Fitting an antibody Fv to an EF-hand domain-containing protein

A protein surface built from strands and loops poses a mixed chemical problem: nonpolar side chains need covering, while nearby polar groups need new partners if they are to give up their water. The site on this target, an EF-hand domain-containing protein, set methionine, valine and proline among asparagines, charged side chains and accessible backbone.

Target sequence: MNKMYNLYNSNKEPVVVVSRNIDGQYHIKGLDNTQLAHINRTTDDIEEFKSTFNLLSFEELGQIDLTELLDF

Starting Fv sequences: VH: QVQLQESGPGLVKPSETLSLTCTVSGFSITNNFNHWVRQAPGKGLEWLGVILYNGGTIYNTPFTSRLTISVDTSKNQFSLKLSSVTAADTAVYYCARGGPWLMEHWGQGTLVTVSS VL: EIVLTQSPDFQSVTPKEKVTITCRASQSVGSFLHWYQQKPDQSPKLLIKHADQPASGIPSRFSGSGSGTDFTLTINSLEAEDAATYYCQQSRSETATFGQGTKLEIK

The two are predicted to dock like this:
Amino acid sequence: MNKMYNLYNSNKEPVVVVSRNIDGQYHIKGLDNTQLAHINRTTDDIEEFKSTFNLLSFEELGQIDLTELLDF
Amino acid sequence: QVQLQESGPGLVKPSETLSLTCTVSGFSITNNFNHWVRQAPGKGLEWLGVILYNGGTIYNTPFTSRLTISVDTSKNQFSLKLSSVTAADTAVYYCARGGPWLMEHWGQGTLVTVSS
Amino acid sequence: EIVLTQSPDFQSVTPKEKVTITCRASQSVGSFLHWYQQKPDQSPKLLIKHADQPASGIPSRFSGSGSGTDFTLTINSLEAEDAATYYCQQSRSETATFGQGTKLEIK
Repeated sequence: MNKMYNLYNSNKEPVVVVSRNIDGQYHIKGLDNTQLAHINRTTDDIEEFKSTFNLLSFEELGQIDLTELLDF
Repeated sequence: QVQLQESGPGLVKPSETLSLTCTVSGFSITNNFNHWVRQAPGKGLEWLGVILYNGGTIYNTPFTSRLTISVDTSKNQFSLKLSSVTAADTAVYYCARGGPWLMEHWGQGTLVTVSS
Repeated sequence: EIVLTQSPDFQSVTPKEKVTITCRASQSVGSFLHWYQQKPDQSPKLLIKHADQPASGIPSRFSGSGSGTDFTLTINSLEAEDAATYYCQQSRSETATFGQGTKLEIK
């Protein structure tokens, strides 16, 4: 029951934390020592944010790892 | 200047619920992440979970069915409830705050003993 | 699940010597590895964040290095007050995981 989760960049590094309010809004906070450290915003459309910054969830990182196993 | 103080019963019976509160002074809890960490006697540190001011939480995997962390921003407090405790839950419990995964400020800790 | 394994578990050390403690992650954590110091009967204290960045107020004799899976905490010119247990902690996953700890005692 996690109401809060990380989003990861293409280097598989966490860059923001997202928390979801009961109203369906998302609060997005950038992680220190990342290129997105300045981010502190709320959005109704987390998928648009993910697309804009090319971000993935931790579970989506796992799926990419499987698809990147080229010699298997 | 930032101070965290754990409070709650020091003794809890097996199968009951352990309940602790952390009171933060010197800073508002709305701008930081609020953590619980425990340490069984003579053992290492074990992260339990984290809460943001809006109620967003992440719990360590072994505790997801038993642990509830909550926040009361009007009192500048956050709390821990751990249900169905056993002797294995005997530990010093620390509250801490800082970044999402960095515990920059720690309380002094409070020992909770689970015993009949 | 990311497991952190520290070495050694225990070390008896002489003042003024250089001490190294290692932390090995079961999978890459990038630079998202932190070190804490816990003196006897005290709360933990953040020492090094993000592998190599000292926390505020930490003496310059403490330094960190590494990335990926292998990390080192170094204490140059050990002082008696450095007798403590040291923990590494990763922040790459959605759970914070601590190593088992390394206890330093002064001879």

All structures and binding outcomes described here were predicted by computer, and none was measured. Residues are numbered sequentially along each chain, without an antibody numbering scheme.

In the starting model, the heavy chain covered the target's strands around Met4, Val17 and His27, while the light chain reached target Tyr5, Asn6 and Tyr8 and the loops bearing Pro14 and Asn33. Each step made one mutation in the running best, which was at first the starting design.

Step 1. In the light-chain Arg92 to Lys variant, predicted recognition of the target was poorer than in the running best. Arg92, in CDR-L3, had hydrogen-bonded to the backbone of target Lys12 and used its own backbone to bond to target Tyr8. The lysine variant could not be placed reliably, so its contacts were unknown, but positive charge alone apparently did not suffice. Arginine stayed.

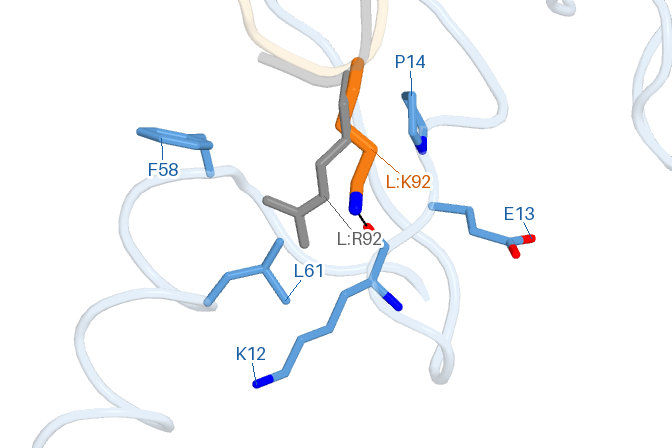
Light-chain Arg92 to Lys, with the old side chain gray, the new one orange and target Lys12, Glu13, Pro14, Phe58 and Leu61 blue. The close-ups each come from a single predicted structure, whose polar contacts are dashed; the text counts only contacts that most of the models share.

Step 2. The light-chain Arg92 to Tyr variant was set against the running best, and its computed binding was found to be about the same. Tyrosine preserved the hydrogen bonds and lay against target Tyr8, Lys12 and Pro14, while heavy-chain Thr57 gained a backbone bond to target Met4. The charge therefore seemed dispensable, but the added contact brought no clear benefit, and arginine was retained.

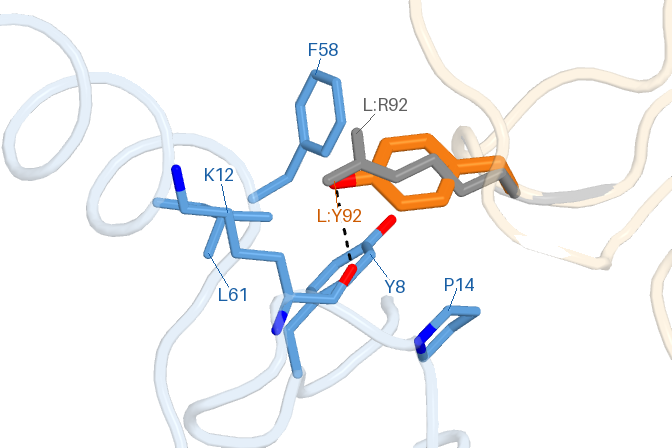
Light-chain Arg92 to Tyr, with target Tyr8, Lys12 and Pro14.

Step 3. The light-chain Gln53 to Tyr variant was predicted to be a weaker binder than the running best. Gln53, in CDR-L2, had formed a hydrogen bond with target Asn33, and its replacement left no dependable model of the complex. A flexible amide may suit an asparagine partner better than a bulky ring does. Glutamine was kept.

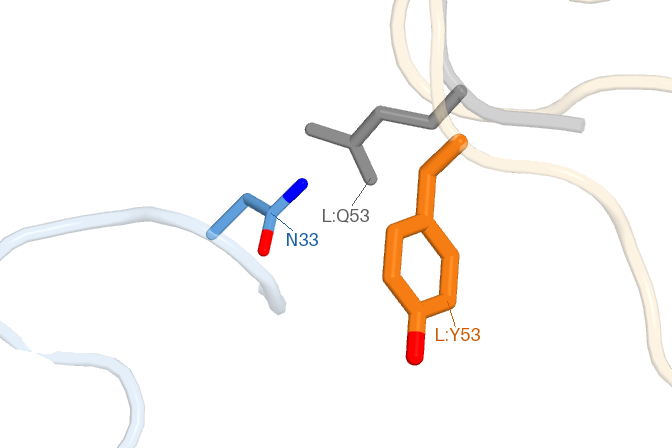
Light-chain Gln53 to Tyr, with target Asn33.

Step 4. For the heavy-chain Val50 to Tyr variant, the modelled strength of binding shrank. Val50, in CDR-H2, had been part of a nonpolar cluster around target Met4. The variant's position on the target was uncertain, so crowding of that cluster by the larger ring remained a conjecture. The mutation was dropped.

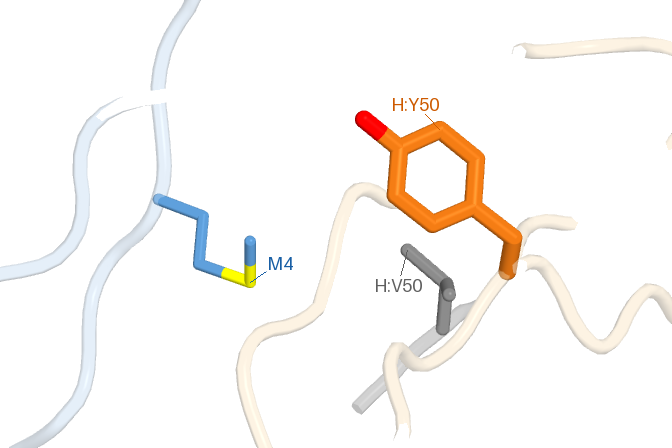
Heavy-chain Val50 to Tyr, with target Met4.

Step 5. Carrying light-chain Phe32 to Ser, the binder was impaired in predicted binding relative to the running best. The CDR-L1 ring had rested on target Glu13 and Pro14. No trustworthy arrangement emerged with serine, which was probably too small and polar to cover this loop. Phenylalanine remained.

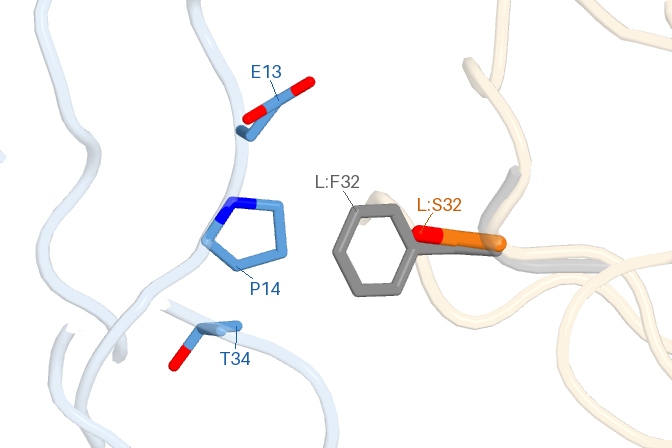
Light-chain Phe32 to Ser, laid onto the earlier design's pose, with target Glu13, Pro14 and Thr34.

Step 6. With heavy-chain Gly56 to Val, computed binding went down. Gly56, in CDR-H2, had only grazed target Lys3, Met4 and Ser19, and the variant gave no reliable structure to explain the loss. Glycine permits close approaches and unusual backbone angles, either of which might have mattered in this version of the binder. It was retained.

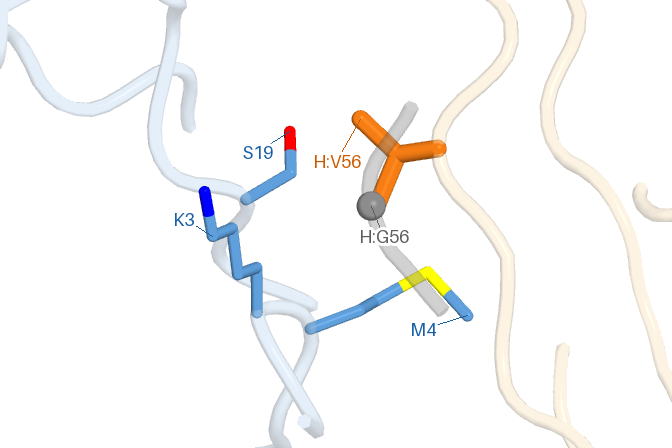
Heavy-chain Gly56 to Val, with target Lys3, Met4 and Ser19.

Step 7. In the heavy-chain Ile58 to Asn variant, predicted recognition of the target was improved over the running best. Isoleucine had simply leaned on target Met4, whereas asparagine hydrogen-bonded to that residue's backbone and touched target Lys3. Neighbouring heavy-chain Thr57 also gained a backbone-to-backbone bond with target Met4. This part of CDR-H2 seemed better employed in pairing with the target's main chain than in adding nonpolar cover. The mutation was carried forward.

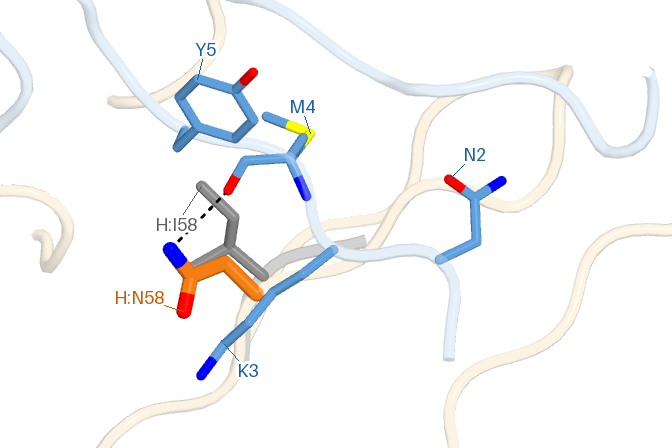
Heavy-chain Ile58 to Asn, with target Asn2, Lys3, Met4 and Tyr5.

Step 8. The heavy-chain Leu52 to Phe variant was set against the running best, and its modelled binding was found to be superior. Leucine had contacted target Met4, but the ring settled against target Ser19 and His27. Heavy-chain Asn54 exchanged its hydrogen bonds to target Ser19 and Asn21 for a bond to the former's backbone and packing against the latter, and a backbone bond from heavy-chain Thr57 moved from target Asn2 to Lys3. An aromatic face plausibly suited the histidine, although these loop adjustments may have contributed. Phe52 joined the running best.

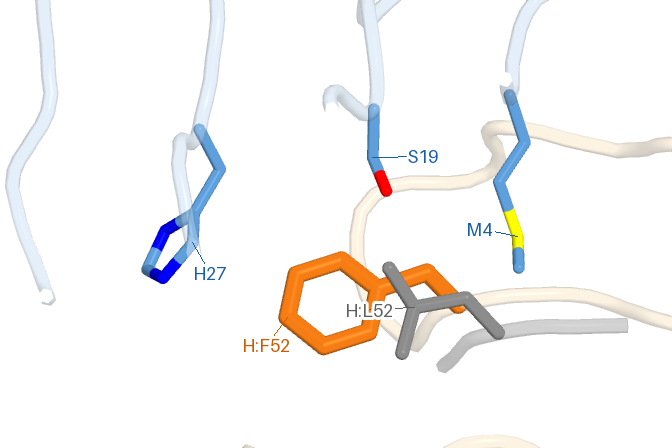
Heavy-chain Leu52 to Phe, with target Met4, Ser19 and His27.

Step 9. The heavy-chain Asn54 to Glu variant was little different from the running best in predicted binding. Glutamate gave up the backbone bond to target Ser19 and the contact with target Asn21, and hydrogen-bonded to target His27 instead. One polar arrangement apparently compensated for the other, and asparagine stayed.

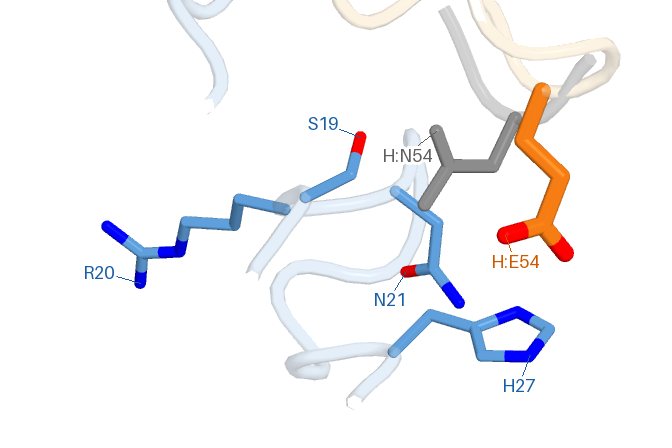
Heavy-chain Asn54 to Glu, with target Ser19, Arg20, Asn21 and His27.

Step 10. For heavy-chain Gly56 to Val, now in a loop containing Phe52 and Asn58, the computed strength of binding shrank sharply. Valine pressed against target Lys3, Met4 and Ser19. Although some contacts formed elsewhere, heavy-chain Phe52 lost touch with target Ser19, and heavy-chain Asn54 and Thr57 lost their bonds to the backbone of target Ser19 and Lys3, respectively. In this setting, the added bulk seemed to disturb a useful fit. Glycine was kept.

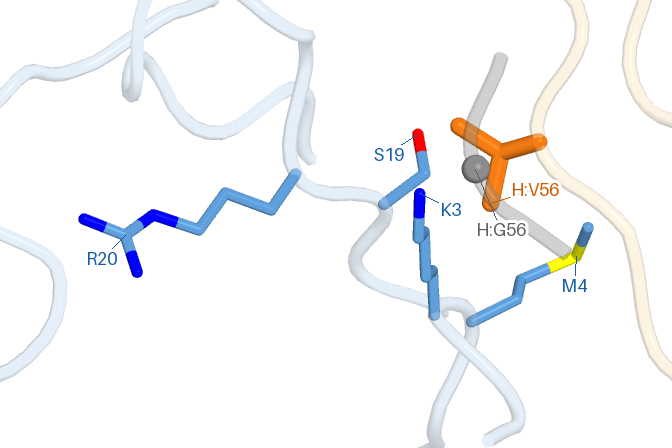
Heavy-chain Gly56 to Val, with target Lys3, Met4, Ser19 and Arg20.

Step 11. Carrying light-chain Glu94 to Ile, the binder was severely impaired in predicted binding relative to the running best. The CDR-L3 glutamate had lain along target Tyr5 and Asn6 and hydrogen-bonded to the latter's backbone. Isoleucine only brushed target Asn2 and Asn6, and heavy-chain Asn58 lost its bond to target Met4. A branched hydrocarbon probably could not satisfy this strand's polar groups, and the mutation was discarded.

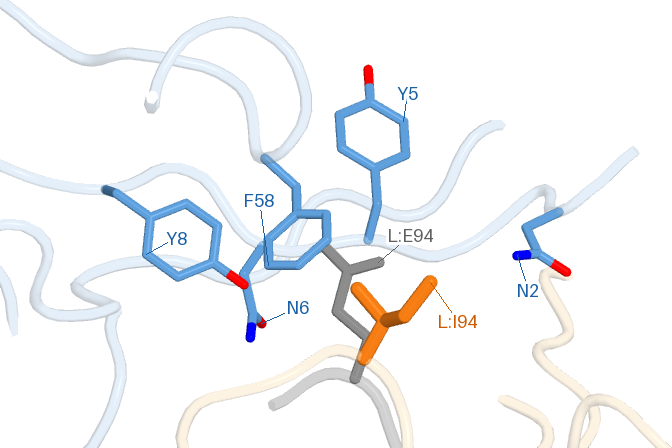
Light-chain Glu94 to Ile, with target Asn2, Tyr5, Asn6 and Tyr8.

Step 12. With light-chain Phe32 to Trp, modelled binding stayed roughly where it was. Tryptophan maintained the contact with target Pro14, extended to target Leu31 and Thr34, and hydrogen-bonded to target Glu13. Taken with the serine result, this suggested that an aromatic ring was useful here and that phenylalanine, which was retained, was large enough.

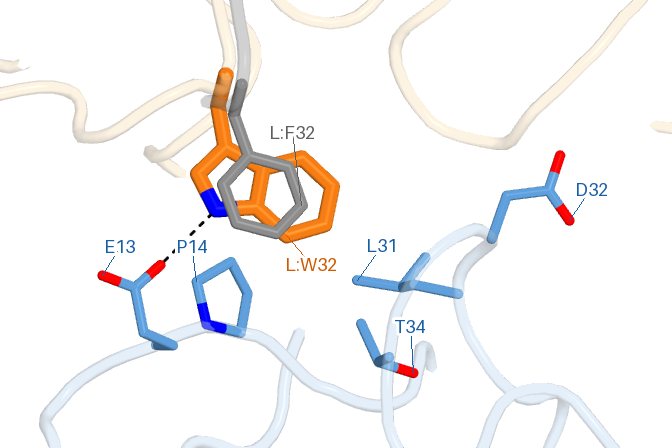
Light-chain Phe32 to Trp, with target Glu13, Pro14, Leu31 and Thr34.

Step 13. In the heavy-chain Thr57 to Val variant, predicted recognition of the target was about equal to that of the running best. Valine kept the backbone pairing with target Met4, lost that with target Lys3 and touched target Asn2, while other contacts came and went. Because threonine had bonded through its main chain, a side chain of similar shape could presumably stand in. The running best was unchanged.

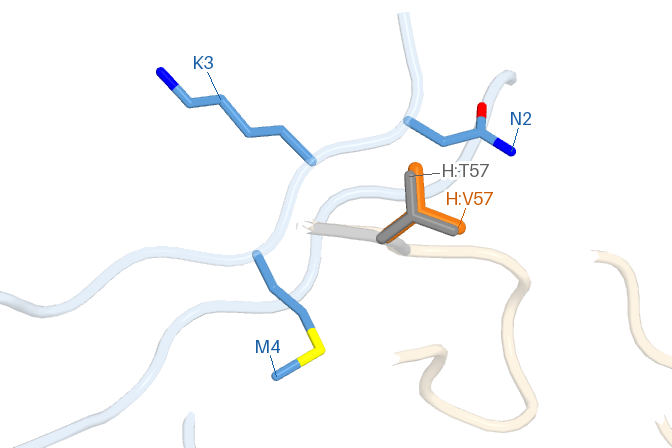
Heavy-chain Thr57 to Val, with target Asn2, Lys3 and Met4.

Step 14. The heavy-chain Leu102 to Tyr variant was set against the running best, and its computed binding was found to be superior. The CDR-H3 leucine had made no lasting contact with the target, whereas tyrosine hydrogen-bonded to target Asp32. Light-chain His50 also met that aspartate, heavy-chain Trp101 reached target Val17, and light-chain Glu94 replaced light-chain Arg92 as a hydrogen-bond partner of target Tyr8. The likely advantage was a hydroxyl held far enough out to reach the acidic residue. Tyr102 was carried forward.

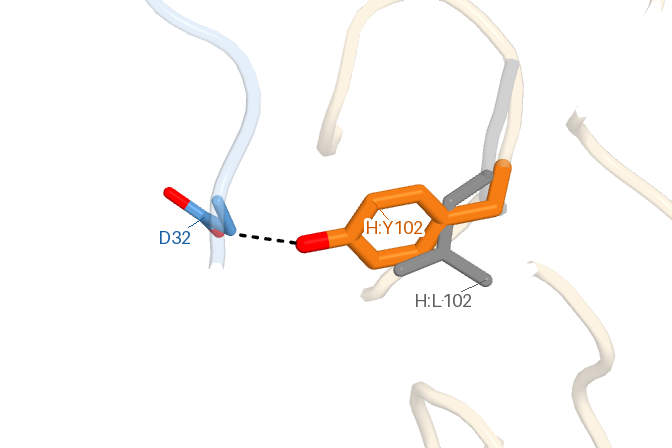
Heavy-chain Leu102 to Tyr, with target Asp32.

Step 15. The heavy-chain Gly56 to Ile variant was predicted to be a weaker binder than the running best. Where glycine had made only glancing contact, isoleucine lay against target Asn2, Lys3, Met4 and Ser19. Heavy-chain Phe52 shifted from target Ser19 to Met4, and heavy-chain Asn54 traded its bond to the backbone of target Ser19 for one to target Asn21. The rearrangement may have cost more than the new packing returned, and glycine stayed.

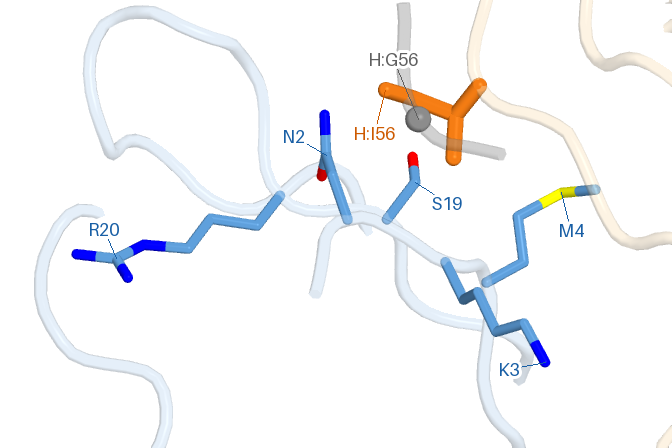
Heavy-chain Gly56 to Ile, with target Asn2, Lys3, Met4 and Ser19.

Step 16. For heavy-chain Gly56 to Val, this time with heavy-chain Tyr102 present, the modelled strength of binding persisted. Valine touched the same target residues as isoleucine had, with similar shifts in its neighbours, and heavy-chain Asn31 gained a hydrogen bond to target Asn40. That bond may have offered compensation, but the contacts did not settle why valine was now tolerated. Its cost evidently depended on the rest of the binder. It was not adopted.

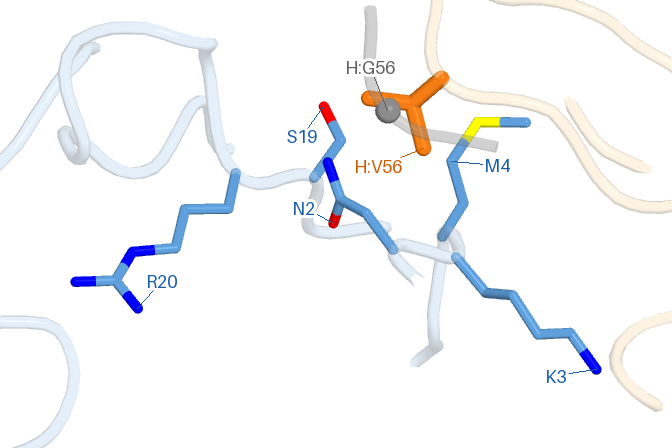
Heavy-chain Gly56 to Val, with target Asn2, Lys3, Met4 and Ser19.

Step 17. Carrying light-chain Ser93 to His, the binder was essentially unchanged in predicted binding relative to the running best. Serine had scarcely reached target Asn6, and histidine found no consistent partner, so this CDR-L3 side chain seemed to contribute little. Serine remained.

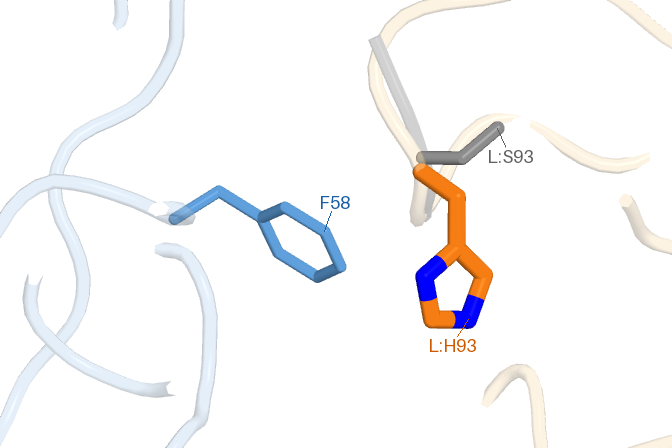
Light-chain Ser93 to His, with target Phe58.

The best design overall was that of step 14, which combined the heavy-chain mutations Ile58 to Asn, Leu52 to Phe and Leu102 to Tyr with the original light chain. Its predicted binding was far better than that of the starting design, and its interface was modelled with moderate confidence.

Final Fv sequences: VH: QVQLQESGPGLVKPSETLSLTCTVSGFSITNNFNHWVRQAPGKGLEWLGVIFYNGGTNYNTPFTSRLTISVDTSKNQFSLKLSSVTAADTAVYYCARGGPWYMEHWGQGTLVTVSS VL: EIVLTQSPDFQSVTPKEKVTITCRASQSVGSFLHWYQQKPDQSPKLLIKHADQPASGIPSRFSGSGSGTDFTLTINSLEAEDAATYYCQQSRSETATFGQGTKLEIK

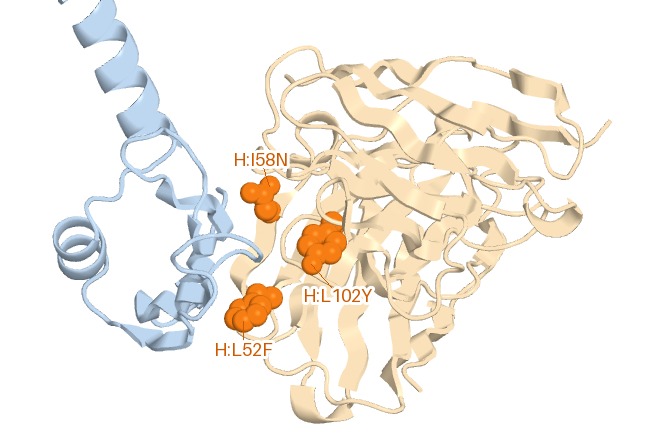
The whole final complex, with the target pale blue, the binder pale orange and the side chains that differ from the start shown as orange spheres.

For this target, the predictions favored a nonpolar centre bordered by well-placed hydrogen bonds. Heavy-chain Phe33, Val50, Pro100 and Trp101 together covered target Met4 and Val17, although of these only Val50 was varied. Around them, the heavy chain benefited from an aromatic ring at 52 against target Ser19 and His27, a small amide at 58 for the backbone of target Met4, and tyrosine at 102 for target Asp32, with position 57 pairing through its main chain. In the light chain, the preferred residues were an aromatic at 32 over target Pro14, glutamine at 53 for target Asn33, arginine or tyrosine at 92 beside target Lys12, and glutamate at 94 along target Asn6.

The predictions argued against a large ring at heavy-chain 50 or light-chain 53, serine at light-chain 32, lysine at light-chain 92 and especially isoleucine at light-chain 94. Glycine was the safest choice at heavy-chain 56, where branched side chains could add contact but were at best neutral in predicted binding.